Designing a nanobody against Pseudomonas Yop proteins translocation protein Y

The target is Yop proteins translocation protein Y from Pseudomonas, a small protein associated with type III secretion. The site is mostly helical, mixing charged and polar side chains with a few nonpolar ones.

Target sequence: MTLKPVEQKLLLLLGWVQLQCAQPAHARTFFEAVLSAEPQQHAARKALVVALLQLELGAQAEQHCEHLLAQGENDPALWACLSRAQQVQGQLERARSTYDHFLGLRDTHA

Starting nanobody: QVQLQESGGGLVQPGGSLRLSCAASGFTLDDGILSWVRQAPGEGREWVSSIVVRSGTLYYDDSVKGRFTIARDNVKNTLYLLMDSLKSDDTAVYYCTTLPLYRPGRPPLQVWGQGTQVTVSS

Here is the predicted structure of the unmutated complex.
């Protein structure tokens, strides 16, 4: 299945609207549709992480965070998301360490 | 003292092979994300390949898939990049880097090596 760029943008917008309406399961469906057509769409994958965290799906959120980070994405917010994913999974020591890393990156931007 | 040191670069003909090594000192390559990044003259840094240590998952940029292999040796505390079928476009300084190291206290957030030059003659 191939999506035109405008169709990808529309699905991202609809998914974002669903997140604003507290419908993360619906948001997830939109973001996964974008990624099915365009696996390298980083914006969709970042949005999917947010939806997965709202659904308490920590292991899946962690996998997508690692995918982005392993491919060179430097967004400090991904480290906060990774920490939250670890916390949801009960990995509190790792989550604390990951969050400290996020704080270090945020402070260099202040 | 935390360090990464790359080696194994050099001059090679197109179609040739090289193995880059990245030795870690002052810490262990046993967690986080381990990556190779390259920088050609006049260009920004370009991500090449990564391994997520905990899962063992490997990632490659599309331009190097099938030609490069990332590997980690736990005993030697070393990250490798095995480069086959080299092209002139692969000419760059190659760096290894780690993200992030789990350490109590004030650990470095990201560690970078000094780089090793790979030149593929045309």
């Amino acid at each position: 299945m191939t999506l035109k760029p405008v169709e990808q943008k529309l699905l991202l917008l609809l998914g974002w609207v669903q997140l604003q309406c507290a419908q993360p399961a619906h948001a997830r469906t939109f973001f996964e549709a974008v990624l099915s057509a365009e696996p390298q769409q980083h914006a969709a994958r970042k949005a999917l992480v947010v939806a997965l965290l709202q659904l308490e799906l920590g292991a899946q959120a962690e996998q997508h965070c690692e995918h982005l980070l392993a491919q060179g994405e430097n967004d400090p917010a991904l480290w906060a998301c990774l920490s939250r994913a670890q916390q949801v999974q009960g990995q509190l020591e790792r989550a604390r360490s990951t969050y400290d890393h996020f704080l270090g990156l945020r402070d260099t931007h202040a | 003292q935390v360090q990464l040191q790359e080696s194994g670069g050099g001059l090679v003909q197109p179609g040739g092979s090289l193995r880059l090594s990245c030795a870690a000192s002052g810490f262990t390559l046993d967690d986080g994300i381990l990556s190779w990044v390259r920088q050609a003259p006049g260009e920004g840094r370009e991500w090449v390949s990564s391994i997520v240590v905990r899962s063992g998952t490997l990632y490659y940029d599309d331009s190097v898939k099938g030609r490069f292999t990332i590997a980690r040796d736990n005993v030697k505390n070393t990250l490798y990049l095995l480069m086959d079928s080299l092209k002139s476009d692969d000419t760059a300084v190659y760096y290894c880097t780690t993200l992030p190291l789990y350490r109590p206290g004030r650990p470095p957030l990201q560690v970078w090596g000094q780089g090793t030059q790979v030149t593929v003659s045309s």

None of these binders has been made or tested, so every structure and outcome is computed rather than measured. Residues are numbered sequentially along each chain, not by an antibody scheme. Each mutant is built on the best design so far, called the template.

The first mutant swaps Arg54 to Tyr in CDR2, the nanobody's second binding loop, and its predicted affinity comes out behind the template's. Arg54 lies against target Arg94, putting two positive charges close together. Tyrosine would remove that repulsion, but the mutant has no reliable pose to explain the loss.

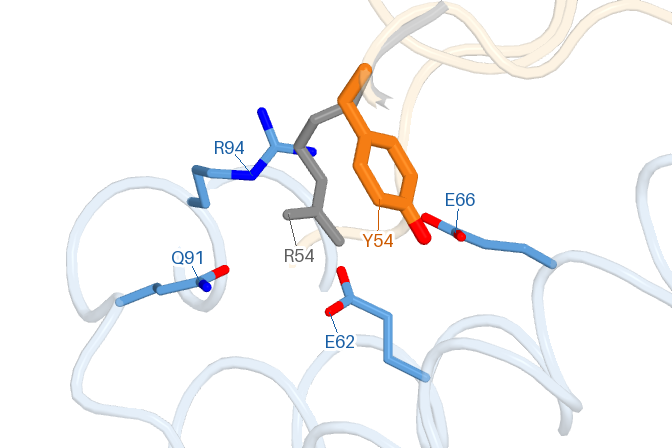
Arg54 to Tyr laid onto the earlier pose, with the old side chain gray, the new one orange, and target Glu62, Glu66, Gln91 and Arg94 blue. Only one of the repeated predictions is pictured each time, with dashes for its possible hydrogen bonds; only those that persist from model to model count as bonds in the text.

With Tyr102 to Thr and Leu109 to Asn, both in CDR3, binding is expected to decrease. Tyr102 rests on target Ser97, while Leu109 has no lasting contact. Threonine may be too short to replace the ring, but the pose is uncertain and neither swap is isolated.

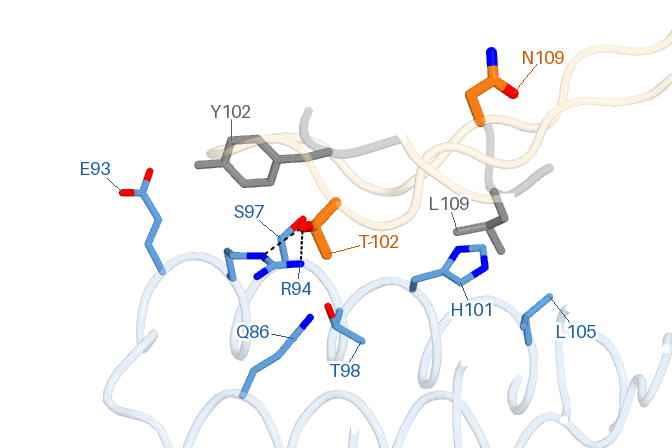
Tyr102 to Thr and Leu109 to Asn, with target Arg94, Ser97 and His101.

Predicted binding after Tyr102 to Phe and Leu109 to Asn is worse than the template's. Phenylalanine keeps the ring that meets target Ser97, yet this mutant cannot be placed confidently either. The missing hydroxyl, the new asparagine or both could be responsible.

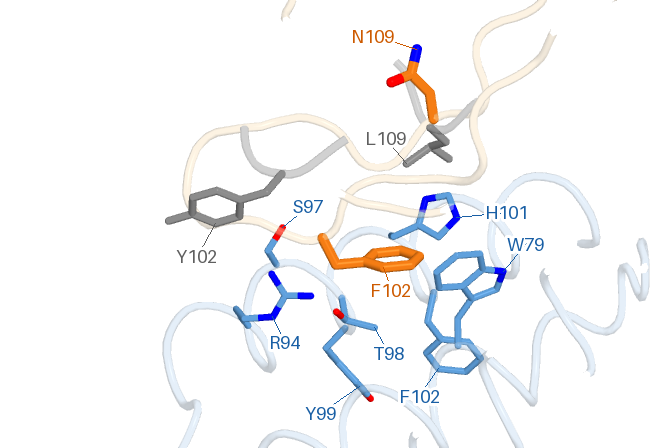
Tyr102 to Phe and Leu109 to Asn laid onto the earlier pose, with target Trp79, Arg94, Ser97 and His101.

Against the template, Tyr102 to Ile alone lowers predicted affinity. No dependable pose emerges, but a branched aliphatic side chain is plausibly a poor substitute for a flat ring against target Ser97.

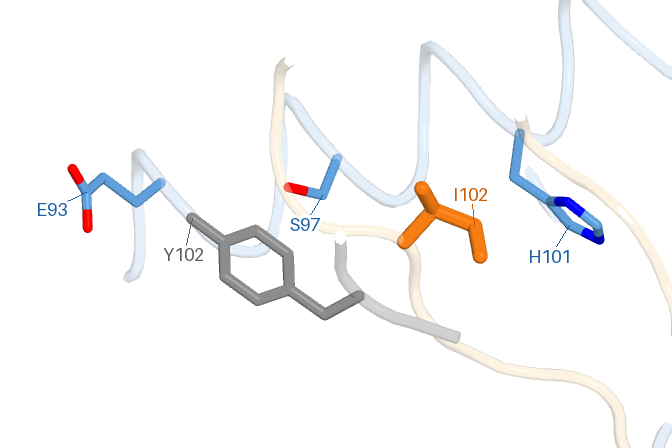
Tyr102 to Ile, with target Glu93, Ser97 and His101.

Pairing Asp30 to Asn in CDR1 with Pro100 to Asp in CDR3 is a step backward in modelled binding. Asp30 has no steady partner, and Pro100 only grazes target Trp79 and His101. Losing proline's rigidity might unsettle the loop, though the pose is unresolved and either swap could matter.

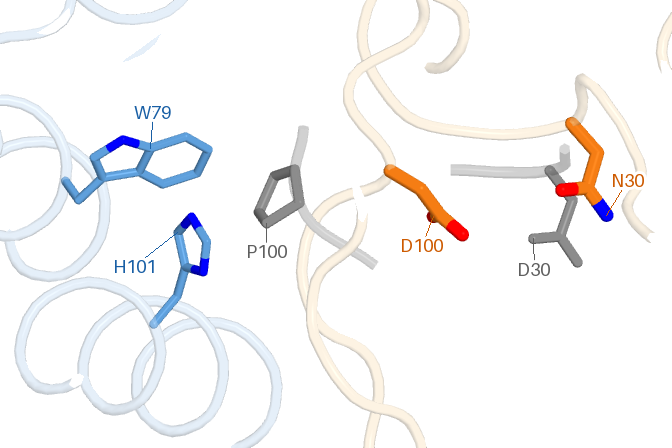
Pro100 to Asp and Asp30 to Asn, with target Trp79 and His101.

With Val52 to Ser in CDR2, the predicted grip is far tighter than before. Valine presses a nonpolar side chain against target Glu66, whereas serine hydrogen bonds to it, a likely better match for an acidic partner. Elsewhere, binder Thr57 gains a hydrogen bond to target Gln63, and binder Pro108 settles against target Trp79. This mutant becomes the template.

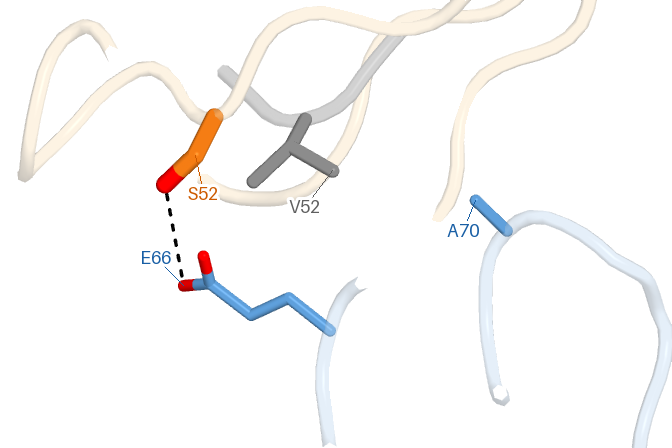
Val52 to Ser, with target Glu66 and Ala70.

The mutant combining Ser50 to Tyr and Ser55 to Ile, both in CDR2, comes out ahead in predicted affinity. The serines only brush target Ala70 and Glu66, respectively. Tyr50 now lies against target His67 and Ala70 and hydrogen bonds to the histidine, while Ile55 leans on target Glu62 and Glu66. The larger side chains seem to fill unused space.

Binder Trp47 also gains a hydrogen bond to the target's Ala70 backbone and contact with its Gly72, while leaving its His67, and binder Leu101 reaches target Glu66. Hydrogen bonds from binder Tyr59 to the target's Gln63 backbone and from binder Asp61 to target Gln40 disappear. Both swaps join Ser52 in the template.

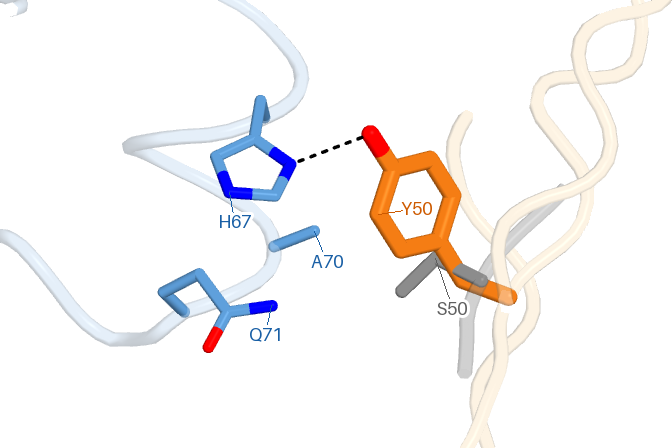
Ser50 to Tyr, with target His67, Ala70 and Gln71.

Once Ser52 is swapped to Phe, binding is expected to fall sharply. Phenylalanine cannot supply the hydrogen bond to target Glu66, and its bulk may crowd the site, although there is no trustworthy pose to confirm that.

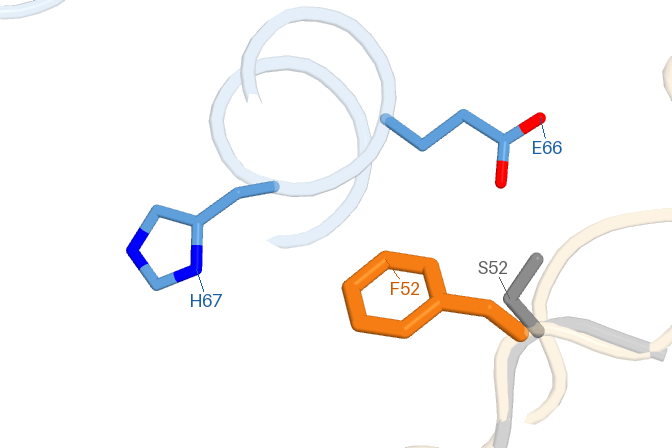
Ser52 to Phe, with target Glu66 and His67.

Computed binding after Tyr50 to Ser is far worse than the template's. Serine touches target Ala70 and hydrogen bonds to its backbone, but loses target His67, and the pose shifts. Binder Arg54 gains a salt bridge to target Glu66, and binder Tyr59 a hydrogen bond to target His67. Meanwhile binder Asp31 loses its salt bridge to target Arg94, and binder Ile33 and Ile55 leave target Glu66 and Glu62, respectively. Since Ile55 is retained, this reversal suggests that Tyr50 itself helps anchor the pose.

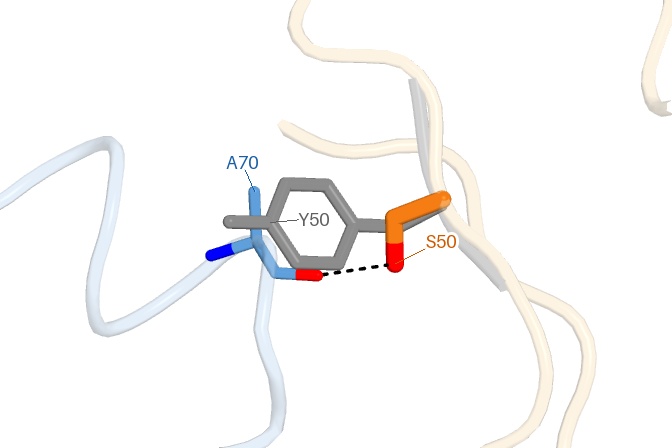
Tyr50 to Ser beside target Ala70, with the old binder laid onto the new pose.

Relative to the template, Ile33 to Met in CDR1 greatly lowers predicted affinity. Isoleucine contacts both target Glu66 and Ala70, while methionine keeps only Glu66. Both side chains are nonpolar, so the compact, branched shape probably matters.

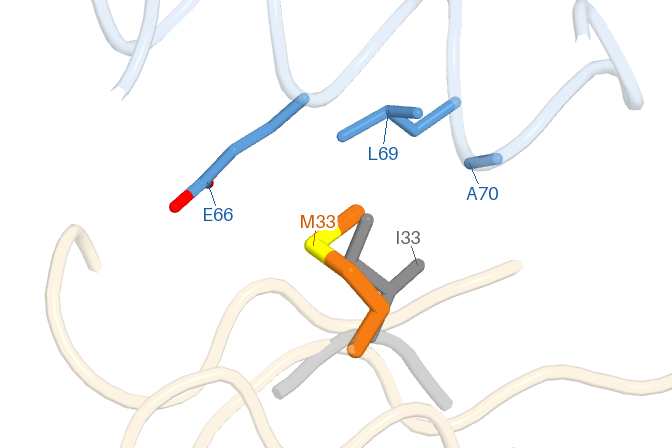
Ile33 to Met, with target Glu66, Leu69 and Ala70.

In terms of predicted binding, Pro104 to Tyr in CDR3 is a step backward. Proline skims target Ser97, tyrosine finds no steady partner, and the salt bridge from binder Asp31 to target Arg94 is lost. Proline may contribute more by shaping the loop than by touching the target.

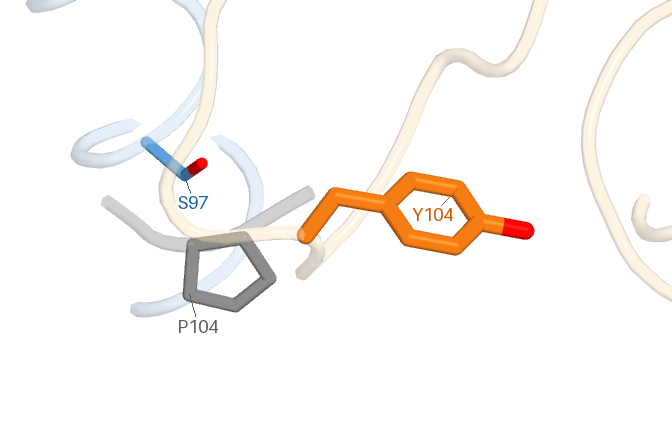
Pro104 to Tyr, with target Ser97.

The Ser52 to Val mutant's modelled grip is far looser than the template's. The hydrogen bond to target Glu66 reverts to simple packing, and binder Ile55 loses contact with target Glu62 and Glu66. As with phenylalanine, the result suggests that this position needs a small hydrogen bond donor.

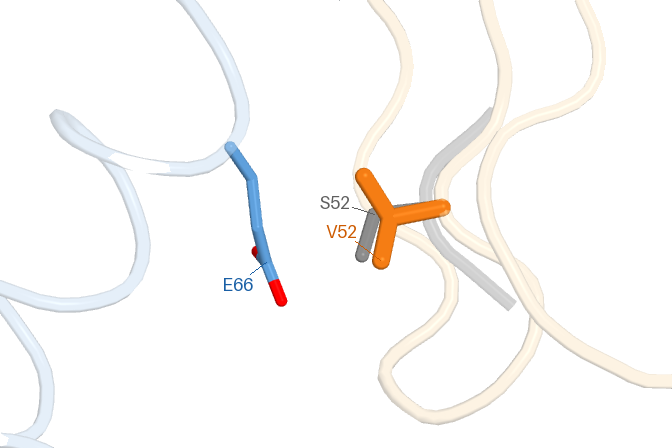
Ser52 to Val, with target Glu66.

With Ile55 to His in CDR2 and Leu101 to Arg in CDR3, predicted affinity comes out behind. Histidine touches target Ala59 and Gln63 and hydrogen bonds to target Glu62 and Gln63. Arginine, however, gives up leucine's contacts with target Glu66 and Trp79 and forms no stable replacement. That lost packing may outweigh the gains, which include a hydrogen bond from binder Arg54 to target Gln89, but the swaps cannot be judged separately.

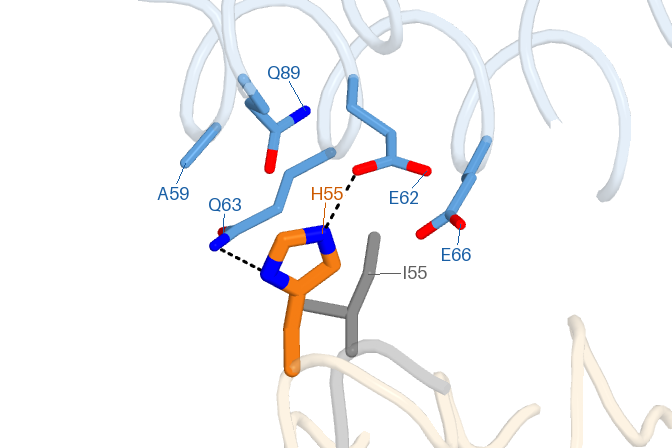
Ile55 to His, with target Ala59, Glu62, Gln63 and Glu66.

After Arg103 to Gly and Pro107 to Leu in CDR3, binding is expected to decrease. Position 103 grazes target Ser97 either way, while leucine loses proline's light touch on target His101. Binder Pro108 also leaves that histidine, though binder Leu99 gains target Leu69. Adding glycine and removing proline could each make the loop too flexible.

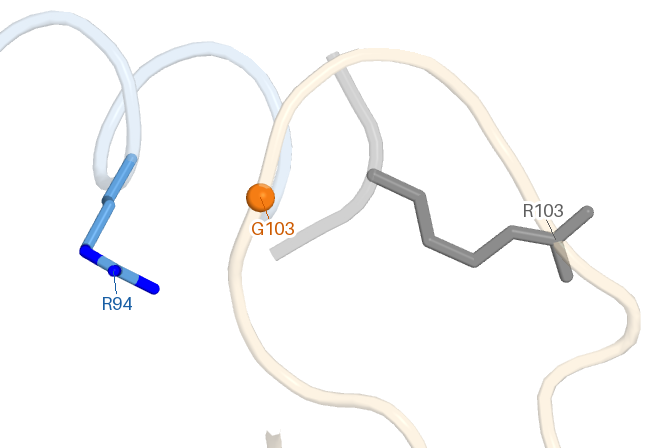
Arg103 to Gly near target Arg94, with the old binder laid onto the new pose.

Predicted binding after Ile33 to Ala and Tyr102 to Asp is far worse. In the template, Ile33 sits against target Glu66 and Ala70, and Tyr102 against target Arg94 and Ser97. Both swaps remove packing surface, a plausible cause, but no convincing pose is available to check it.

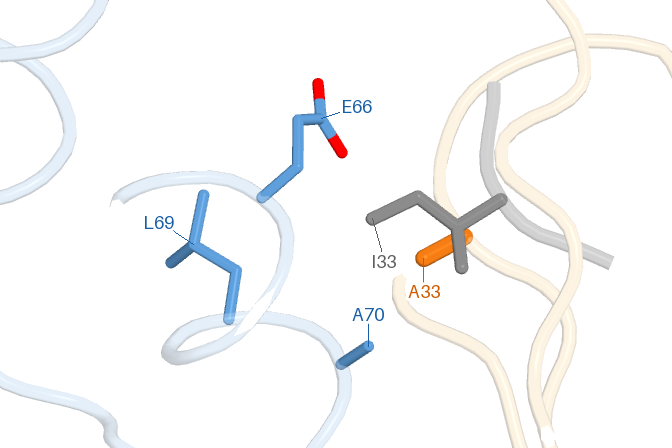
Ile33 to Ala, with target Glu66, Leu69 and Ala70.

With the template as baseline, Tyr50 to Arg sharply lowers computed affinity. The pose becomes uncertain. Like serine, flexible and charged arginine presumably cannot reproduce the fit of tyrosine's ring against target His67 and Ala70.

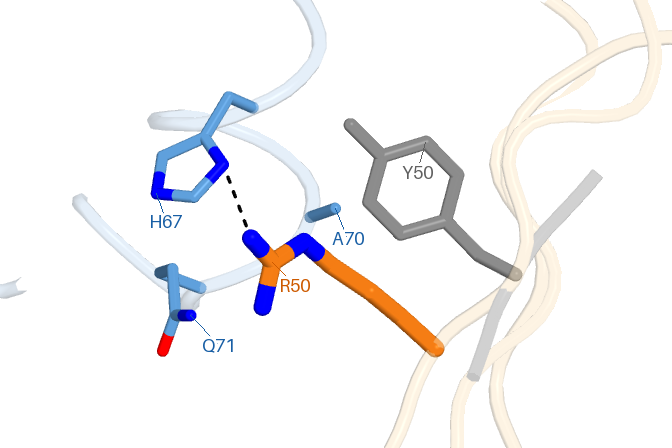
Tyr50 to Arg, with target His67, Ala70 and Gln71.

Combining Arg54 to Tyr with Ile55 to Thr is a predicted step backward. In this template, Arg54 offsets its closeness to target Arg94 with a salt bridge to target Glu62 and a hydrogen bond to target Gln91. Tyrosine rests on Gln91 and Arg94 but makes neither bond. Threonine keeps contact with target Glu62 and trades packing on target Glu66 for a hydrogen bond. The lost salt bridge may contribute, though Tyr54 also fares worse in the starting design, which lacks it.

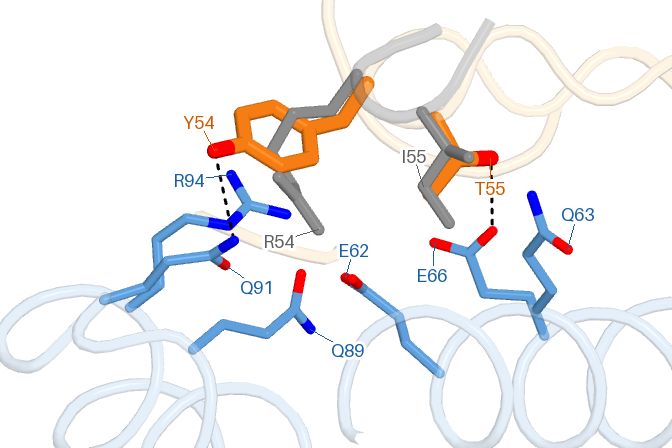
Arg54 to Tyr and Ile55 to Thr, with target Glu62, Glu66, Gln91 and Arg94.

The best design carries Ser50 to Tyr, Val52 to Ser and Ser55 to Ile, all in CDR2. It is predicted to bind far better than the start, with moderate confidence in its modelled interface.

Final nanobody: QVQLQESGGGLVQPGGSLRLSCAASGFTLDDGILSWVRQAPGEGREWVSYISVRIGTLYYDDSVKGRFTIARDNVKNTLYLLMDSLKSDDTAVYYCTTLPLYRPGRPPLQVWGQGTQVTVSS

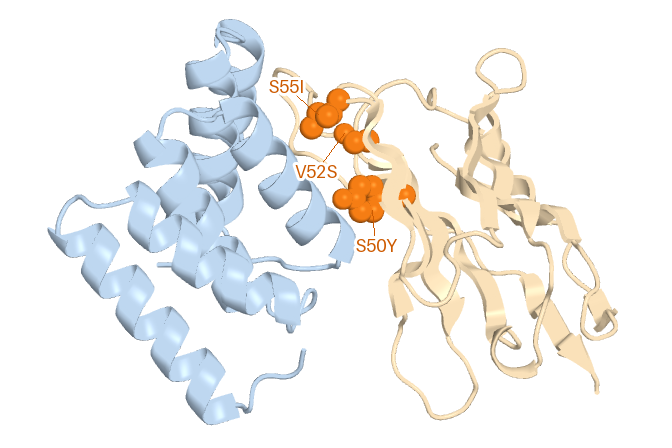
The final complex, with the target pale blue, the binder pale orange, and the changed side chains Tyr50, Ser52 and Ile55 as orange spheres.

The predictions favor a binder fitted closely to the target helix running through Glu62, Glu66, His67 and Ala70. The clearest preferences are a small hydrogen bond donor at binder position 52, tyrosine at 50 and branched isoleucine at 33. Ile55 adds packing, though it is never changed alone, and arginine is preferred to tyrosine at 54. Binder Trp47 and Tyr59 complete this patch.

Beyond it, the models favor keeping Tyr102 against target Arg94 and Ser97, acidic Asp31 paired with that arginine, and nonpolar Leu99, Leu101 and Pro108 around target Trp79. They argue against nonpolar bulk at 52, giving up the ring at 50 or 102 and, more tentatively, replacing the CDR3 prolines at 100, 104 and 107, even though these hardly meet the target.